# Side-chain preferences of a minibinder against a phospholipase D-like domain

The target was a phospholipase D-like domain-containing protein from Pseudomonadota.

Target sequence: DNYLVASPRAYNPAGVLDSQAELSRLLADAKRRVRVQVMDYAPLSFGPERSRPFYAVIDNALRSAAARGVQIELMVANWNTKKPDIAWLKSLALVPNVQIKVVTIPPASRGFIPFAQVIHSKLMTIDDEIAWVGTSNWTGGYLDNSRNLELVLHSAAMSGRLDRLYQQLWDSVYAEPLKLDYDY

Starting minibinder sequence: MASKIGKQLRAFIKELDKSLDYNPEDLRKYKDEYIYEINDFFKQLKEIFKDSNSEELFEIIDKVIKR

A model of the two together, with the target as the first chain:
Amino acid sequence: DNYLVASPRAYNPAGVLDSQAELSRLLADAKRRVRVQVMDYAPLSFGPERSRPFYAVIDNALRSAAARGVQIELMVANWNTKKPDIAWLKSLALVPNVQIKVVTIPPASRGFIPFAQVIHSKLMTIDDEIAWVGTSNWTGGYLDNSRNLELVLHSAAMSGRLDRLYQQLWDSVYAEPLKLDYDY
Amino acid sequence: MASKIGKQLRAFIKELDKSLDYNPEDLRKYKDEYIYEINDFFKQLKEIFKDSNSEELFEIIDKVIKR
């Protein structure tokens, strides 16, 4: 079954499920593998740098999935390695079953790489069965506090298509493993 | 089939219009950016999924957005 979800909860019309709640549920139901690409990931909301509220809903769901044995692959943009976000990315990368790669694609090469179309997308695949594609990054302030939408597609064909594009970027020279001992 | 997503997308866009009526100066700025980003988002998805039996889905989405 294919459906649309939206955020934030307070502005959702009847018949449209909440993006944050559904993302958490999808991750809780994952059995084997979750692949995620976003431009920004952090368990922190918008706010002044030293007082950004803790936003753990999605981070908890990812860590719980990994603890159940689900393989987690996360690609983030190279600007996501700024403080304080880098500390949280490194913490997540320490969790068994979690692999994080940092993606850098020069603007000049964007139109010549088949997977370049997905570099600005926020997407997830689960268990070769589910494709999630949307407008929201995975930080607080998006899923819980700004107008965004996502499609949830229960389709092996669409999930498979996203998986192939994801794999091409993941294996490319543009995606490098997060370096735990490197001072970004 | 894809009619659920069409109904949901129509409801979402209607709620954006309603929010614009409540506080039009700020929401007009956000709505214009959102509509542009949403169109671009679905254009990218259409290209990504074009070989995945997706034509009906994106025809419905296009109809809703181009209202």

All structures and binding outcomes described here were predicted by computation, and none was measured in an experiment.

## The binder's helices and flanking loops

The first mutant carried tyrosine in place of Asp26 of the binder. Against the starting sequence, it tied on predicted affinity. Neither side chain made a lasting contact with the target from this loop position, which probably explained why exchanging a charge for an aromatic ring mattered so little. The starting design remained the parent sequence.

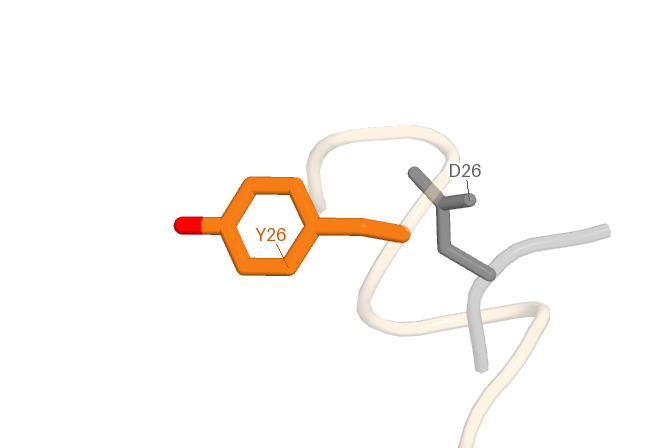
Tyrosine (orange) in place of binder Asp26 (gray), with no target residue, otherwise drawn in blue, near enough to appear. The close-ups each come from a single predicted structure, whose polar contacts are dashed; the text follows the consensus of the predictions, so the two can differ.

With leucine in place of Gln8, tryptophan in place of Tyr34 and tyrosine in place of Phe42, the binder was expected to bind far more loosely. In the parent, Gln8 hydrogen-bonded to the backbone of target Leu4 and Gly15, Tyr34 rested on target Arg147, and Phe42 met target Leu151. Leucine cannot form glutamine's side-chain hydrogen bonds, but the mutant could not be placed reliably on the target, and no single mutation could be blamed. The parent was retained.

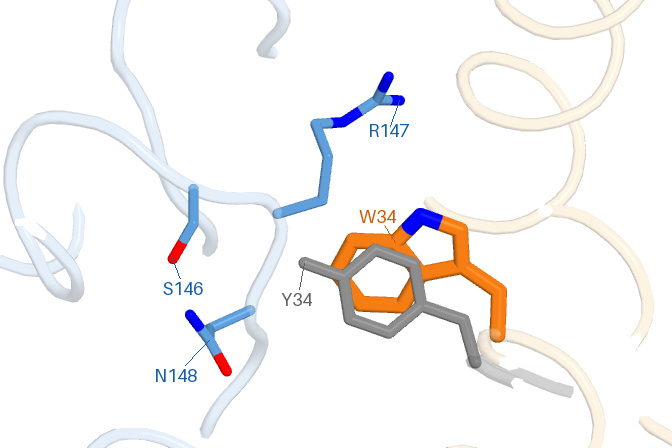
Tryptophan in place of binder Tyr34, overlaid on the parent's pose beside target Ser146, Arg147 and Asn148.

Given glycine in place of Met1, the binder was predicted to engage the target more readily. Neither residue held a steady contact, but binder Tyr34 gained a hydrogen bond to the backbone of target Asn148, and binder Phe42 reached target Leu149. Any benefit of removing the terminal side chain therefore appeared indirect. This mutant became the parent sequence.

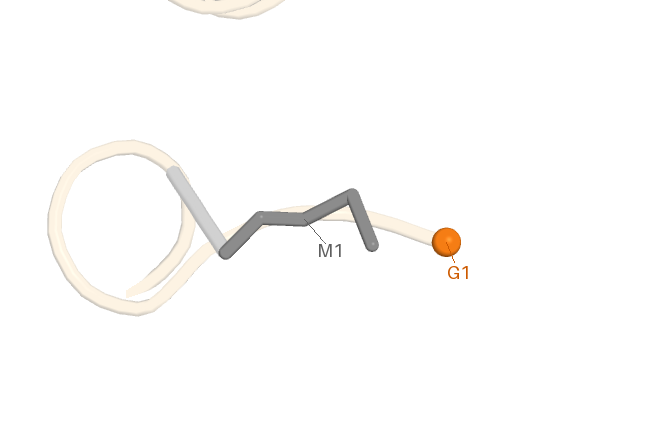
Glycine in place of binder Met1, with the earlier binder overlaid on the new pose and no target residue in range.

Phenylalanine in place of Ala11, isoleucine in place of Glu15 and arginine in place of Glu47 left a much weaker predicted binder. In the parent, Ala11 sat against target Pro13, Glu15 grazed target Tyr11 and Arg147, and Glu47 lay on target Gln117. The bulky hydrophobic groups may have crowded the target loop around Pro13, although no dependable complex emerged to test this idea. None of the mutations was kept.

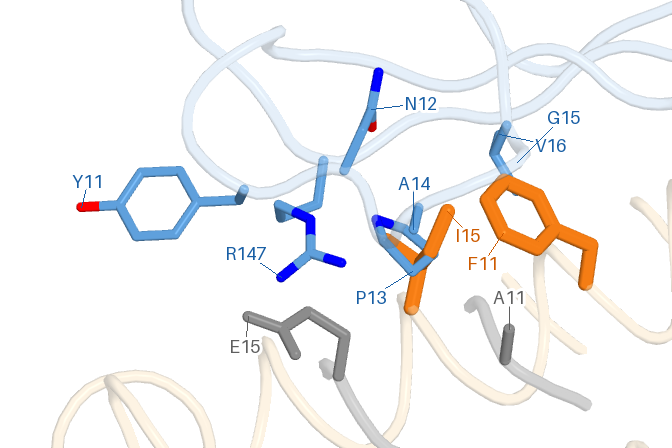
Isoleucine in place of binder Glu15 and phenylalanine in place of Ala11, overlaid on the parent's pose near target Tyr11, Pro13 and Arg147.

Tyrosine in place of Asp26, now alongside Gly1, looked neither better nor worse than the parent in predicted binding. The position again stayed clear of the target. Binder Leu45 gained contact with target Leu151 while binder Phe49 lost target Val133, apparently an even exchange, and the parent stood.

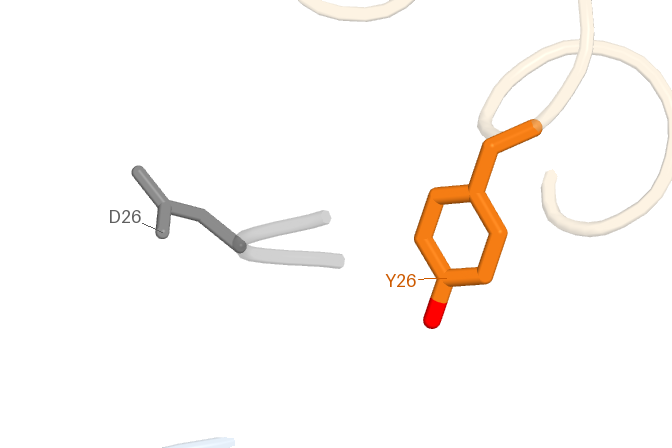
Tyrosine in place of binder Asp26, with the earlier binder overlaid on the new pose and no target residue nearby.

A mutant with valine in place of Ile5, serine in place of Phe42 and tyrosine in place of Ser52 lost heavily to the parent on predicted affinity. Binder Ile5 had covered target Asn2, Tyr3 and Leu151, while binder Phe42 had met target Leu149 and Leu151, and binder Ser52 had touched target Ala157 and Met158. Shrinking the side chains around target Leu151 plausibly uncovered a hydrophobic patch, but the binding geometry was uncertain and the mutations were not separated. The mutant was discarded.

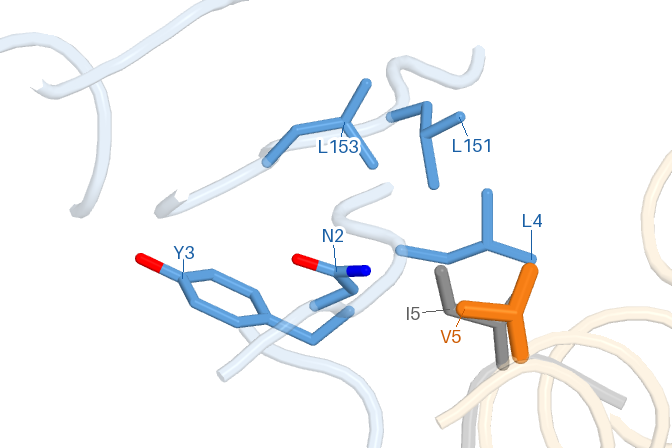
Valine in place of binder Ile5, with target Asn2, Tyr3, Leu4, Leu151 and Leu153.

With threonine in place of Glu37, the binder was expected to bind much as before. Neither residue engaged the target consistently from this position on the second helix, and a lost contact between binder Ile48 and target Val118 had no evident cost. The mutation was not carried forward.

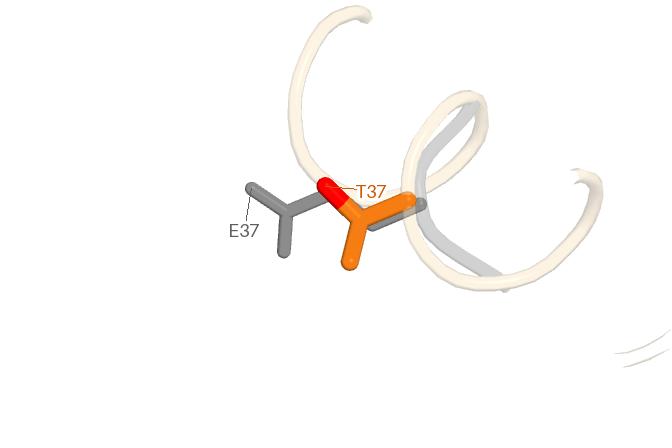
Threonine in place of binder Glu37, with no target residue close enough to draw.

## Side chains facing target Pro13, Met158 and Arg147

Bearing isoleucine in place of Ala11, the binder was predicted to engage the target far less readily. Both side chains lay against target Pro13, and the contact that disappeared, between binder Phe49 and target Arg161, was elsewhere. The contacts thus did not explain so large a loss. A bulky, β-branched residue may have fitted poorly against the proline or suited the helix less well than alanine, which was retained.

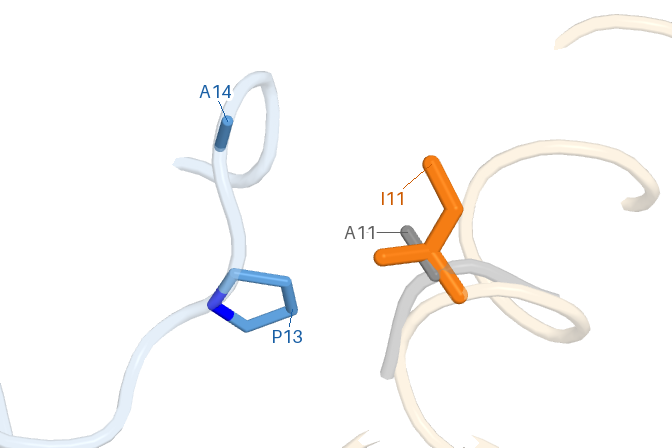
Isoleucine in place of binder Ala11, beside target Pro13 and Ala14.

Tryptophan in place of Phe49 left an about equally good binder in the prediction. The indole occupied the same site, formed by target Val133, Leu153, Met158, Arg161 and Leu162, and added a hydrogen bond to the Met158 backbone. However, binder Ser52 lost contact with that methionine, and binder Tyr34 lost its bond to target Asn148. The site seemed to accept a larger aromatic ring without net benefit, and phenylalanine stayed.

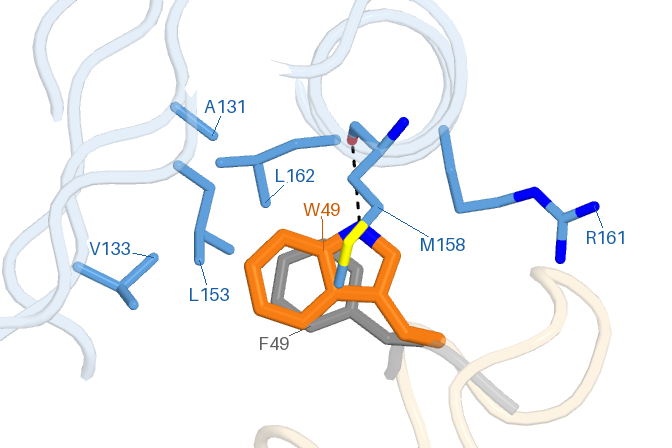
Tryptophan in place of binder Phe49, among target Val133, Leu153, Met158, Arg161 and Leu162.

The mutant with isoleucine in place of Tyr34 looked like neither a better nor a worse predicted binder than the parent. Isoleucine still leaned on target Arg147 but could not reproduce tyrosine's hydrogen bonds to the backbone of target Arg147 and Asn148. This suggested that nonpolar contact with the long arginine side chain sufficed here. The parent was unchanged.

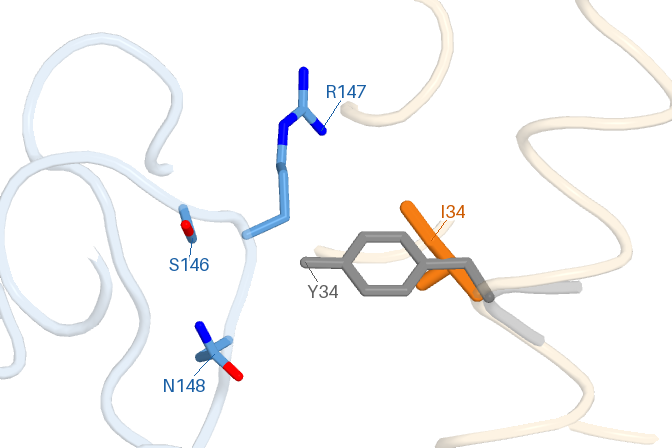
Isoleucine in place of binder Tyr34, beside target Ser146, Arg147 and Asn148.

## The amino terminus, central loop and second helix

Against the parent sequence, the mutant with asparagine in place of Ala2 won on predicted affinity. Alanine had made no persistent contact, whereas the new asparagine hydrogen-bonded to the target's own Asn2, and binder Gly1 paired with that residue backbone to backbone. Binder Ser54 and Leu57 also reached target Met158, although some contacts lapsed, including that of binder Ile5 with target Leu151. An amide, able to donate and accept hydrogen bonds, plausibly helped fasten the two amino termini together. This mutant became the parent sequence.

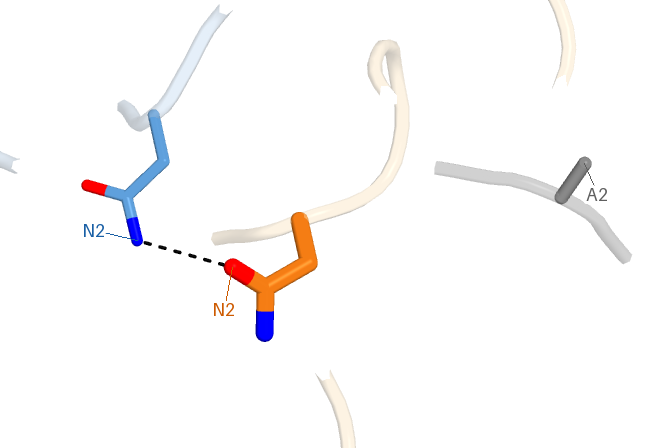
Asparagine in place of binder Ala2, beside target Asn2, with the earlier binder overlaid on the new pose.

With threonine in place of Glu37 in this new parent, the binder was expected to bind far more loosely. Threonine only brushed target Thr135, yet the hydrogen bonds from binder Gly1 and Asn2 to target Asn2 disappeared, as did the contact of binder Gln8 with target Tyr3. Since the same mutation had been neutral before those bonds existed, its cost may have come from indirectly disturbing them. Glutamate was kept.

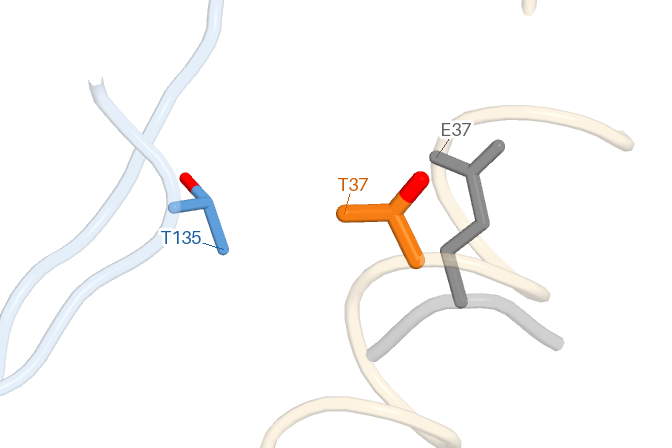
Threonine in place of binder Glu37, beside target Thr135.

Given tyrosine in place of Asp26 in the same parent, the binder was predicted to engage the target about as before. The ring again found no stable partner, and a new contact between binder Ile48 and target Gln117 brought no clear advantage. The mutation was not adopted.

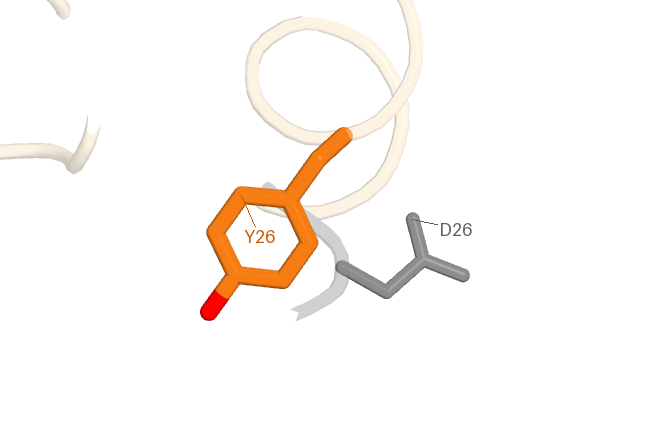
Tyrosine in place of binder Asp26, with no target residue within drawing distance.

Isoleucine in place of Phe41, tyrosine in place of Phe42 and leucine in place of Phe49 left a far weaker predicted binder. In the parent, these rings covered the target's strands, including Val133, Gly134, Leu149 and Leu151, and its helix at Met158. Smaller side chains and an added hydroxyl probably matched this largely hydrophobic surface poorly, but no trustworthy binding arrangement was found and the individual effects remained unknown. All three phenylalanines were retained.

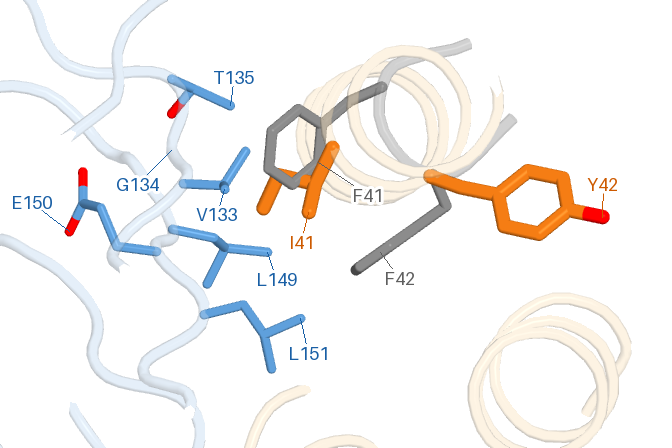
Isoleucine in place of binder Phe41 and tyrosine in place of Phe42, near target Val133, Gly134, Thr135, Leu149 and Leu151.

The mutant with alanine in place of Gln44 looked no better or worse than the parent in computed binding. Glutamine had merely skimmed target Gln117, Val118 and Ser121, and alanine fell short of them, suggesting that these peripheral contacts contributed little. The parent was kept.

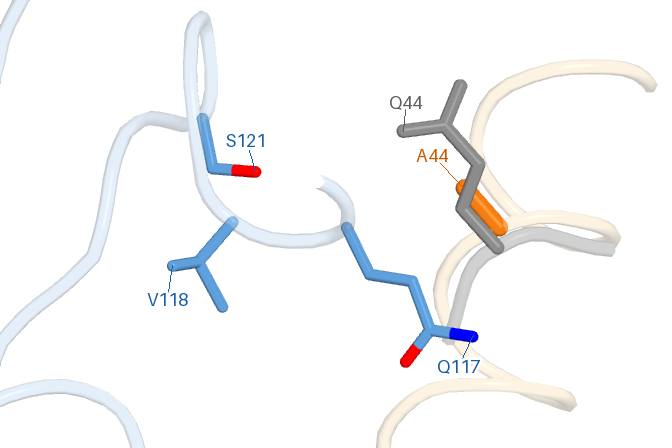
Alanine in place of binder Gln44, with target Gln117, Val118 and Ser121.

## The central loop and first helix

A mutant with glutamate in place of Asn23, serine in place of Tyr30 and lysine in place of Asp40 beat the parent on predicted affinity. None of the original residues had steadily touched the target, and of the replacements only Glu23 did, settling against target Ser146. The backbones of binder Glu15 and Lys18 now hydrogen-bonded to target Arg147, replacing bonds from binder Ser19 and Tyr34, while binder Leu20 met target Pro8. The loop may have seated more favorably, although no one mutation could be credited. All three entered the parent sequence.

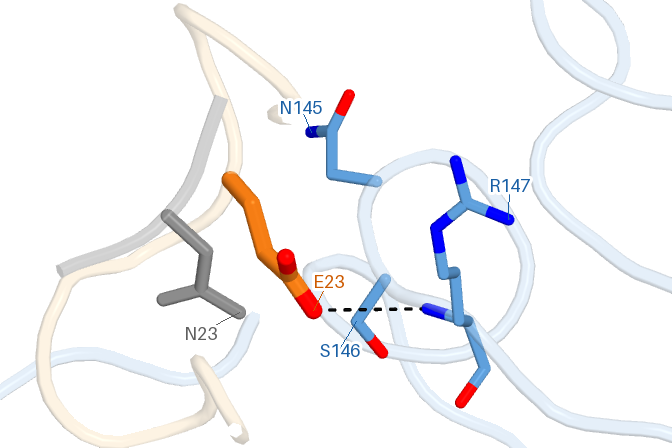
Glutamate in place of binder Asn23, near target Asn145, Ser146 and Arg147, with the earlier binder overlaid on the new pose.

With leucine in place of Ile5, threonine in place of Glu37 and isoleucine in place of Gln44, the binder was expected to bind much more loosely. Each new side chain gained contacts: leucine with target Leu4 and Leu151, threonine with target Thr135 and Asn148, and isoleucine with target Val133. However, the binder shifted, and its Gln8, Leu9 and Ala11 parted from target Val16, Leu4 and Pro13, respectively. The local gains apparently came at the expense of the first helix's fit, and the mutant was dropped.

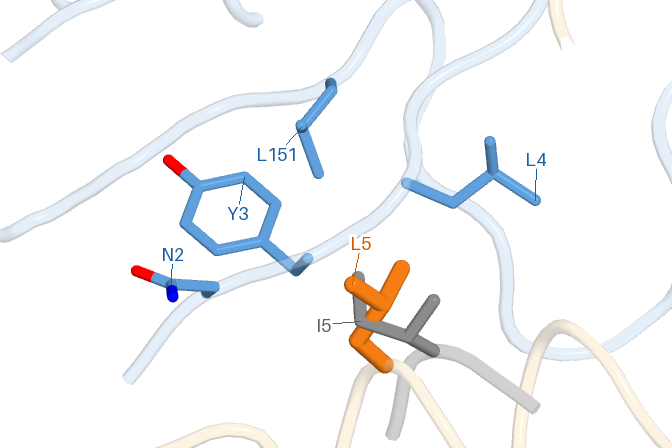
Leucine in place of binder Ile5, with target Asn2, Tyr3, Leu4 and Leu151.

Carrying leucine in place of Glu15, tryptophan in place of Leu16 and lysine in place of Tyr36, the binder was predicted to engage the target less readily. The new leucine preserved contact with target Pro13, tryptophan lay more fully on target Arg147, and position 36 remained away from the interface. However, the backbone hydrogen bonds from binder positions 15 and 18 to that arginine vanished, and binder Leu20 left target Pro8. Added hydrophobic contact seemingly failed to compensate, though the mutations were not tested singly. The parent was retained.

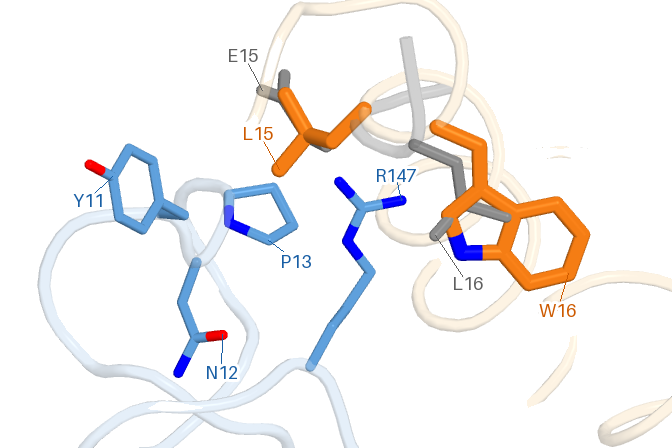
Leucine in place of binder Glu15 and tryptophan in place of Leu16, near target Tyr11, Pro13 and Arg147.

## The interface as a whole

The best design combined Gly1, Asn2, Glu23, Ser30 and Lys40. It was predicted to bind far better than the starting sequence, through a confidently modelled interface.

Final sequence: GNSKIGKQLRAFIKELDKSLDYEPEDLRKSKDEYIYEINKFFKQLKEIFKDSNSEELFEIIDKVIKR

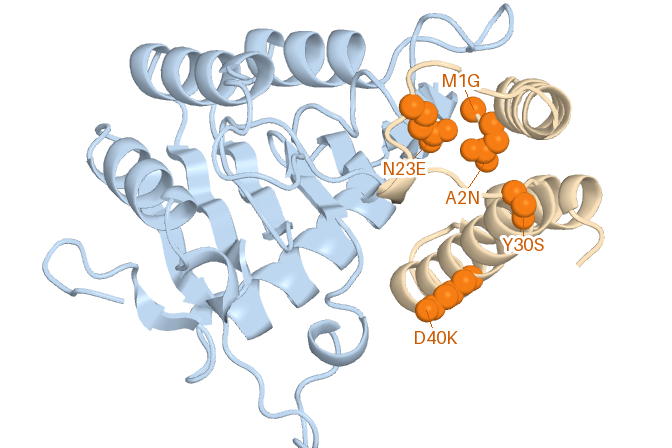
The final complex, with the target in pale blue, the binder in pale orange and side chains that differ from the start as orange spheres.

The predictions favored a hydrophobic face on the binder's second helix, with Ile38, Phe41, Phe42, Leu45 and Phe49 covering the target's strands and adjoining helix. Position 49 accepted phenylalanine or tryptophan, and position 34 tyrosine or isoleucine. On the first helix, the favored design retained nonpolar Ile5, Leu9 and Phe12, an amide at position 8 to bond with the target's backbone, and a small alanine at position 11 opposite target Pro13.

At the edges, the predictions favored hydrogen bonds from binder Gly1 and Asn2 to the target's amino terminus, and from the backbone at positions 15 and 18 to target Arg147. The binder's central loop extended the interface, placing Leu20 and Tyr22 against target Pro8 and Tyr11, and its Pro24, Asp26 and Leu27 against target Phe46. The predictions disfavored isoleucine at position 11, threonine at position 37 once the terminal bonds had formed, and combinations that shrank the interface phenylalanines or made them more polar. They also weighed against extra hydrophobic contact when it came with a displaced first helix or lost backbone hydrogen bonds.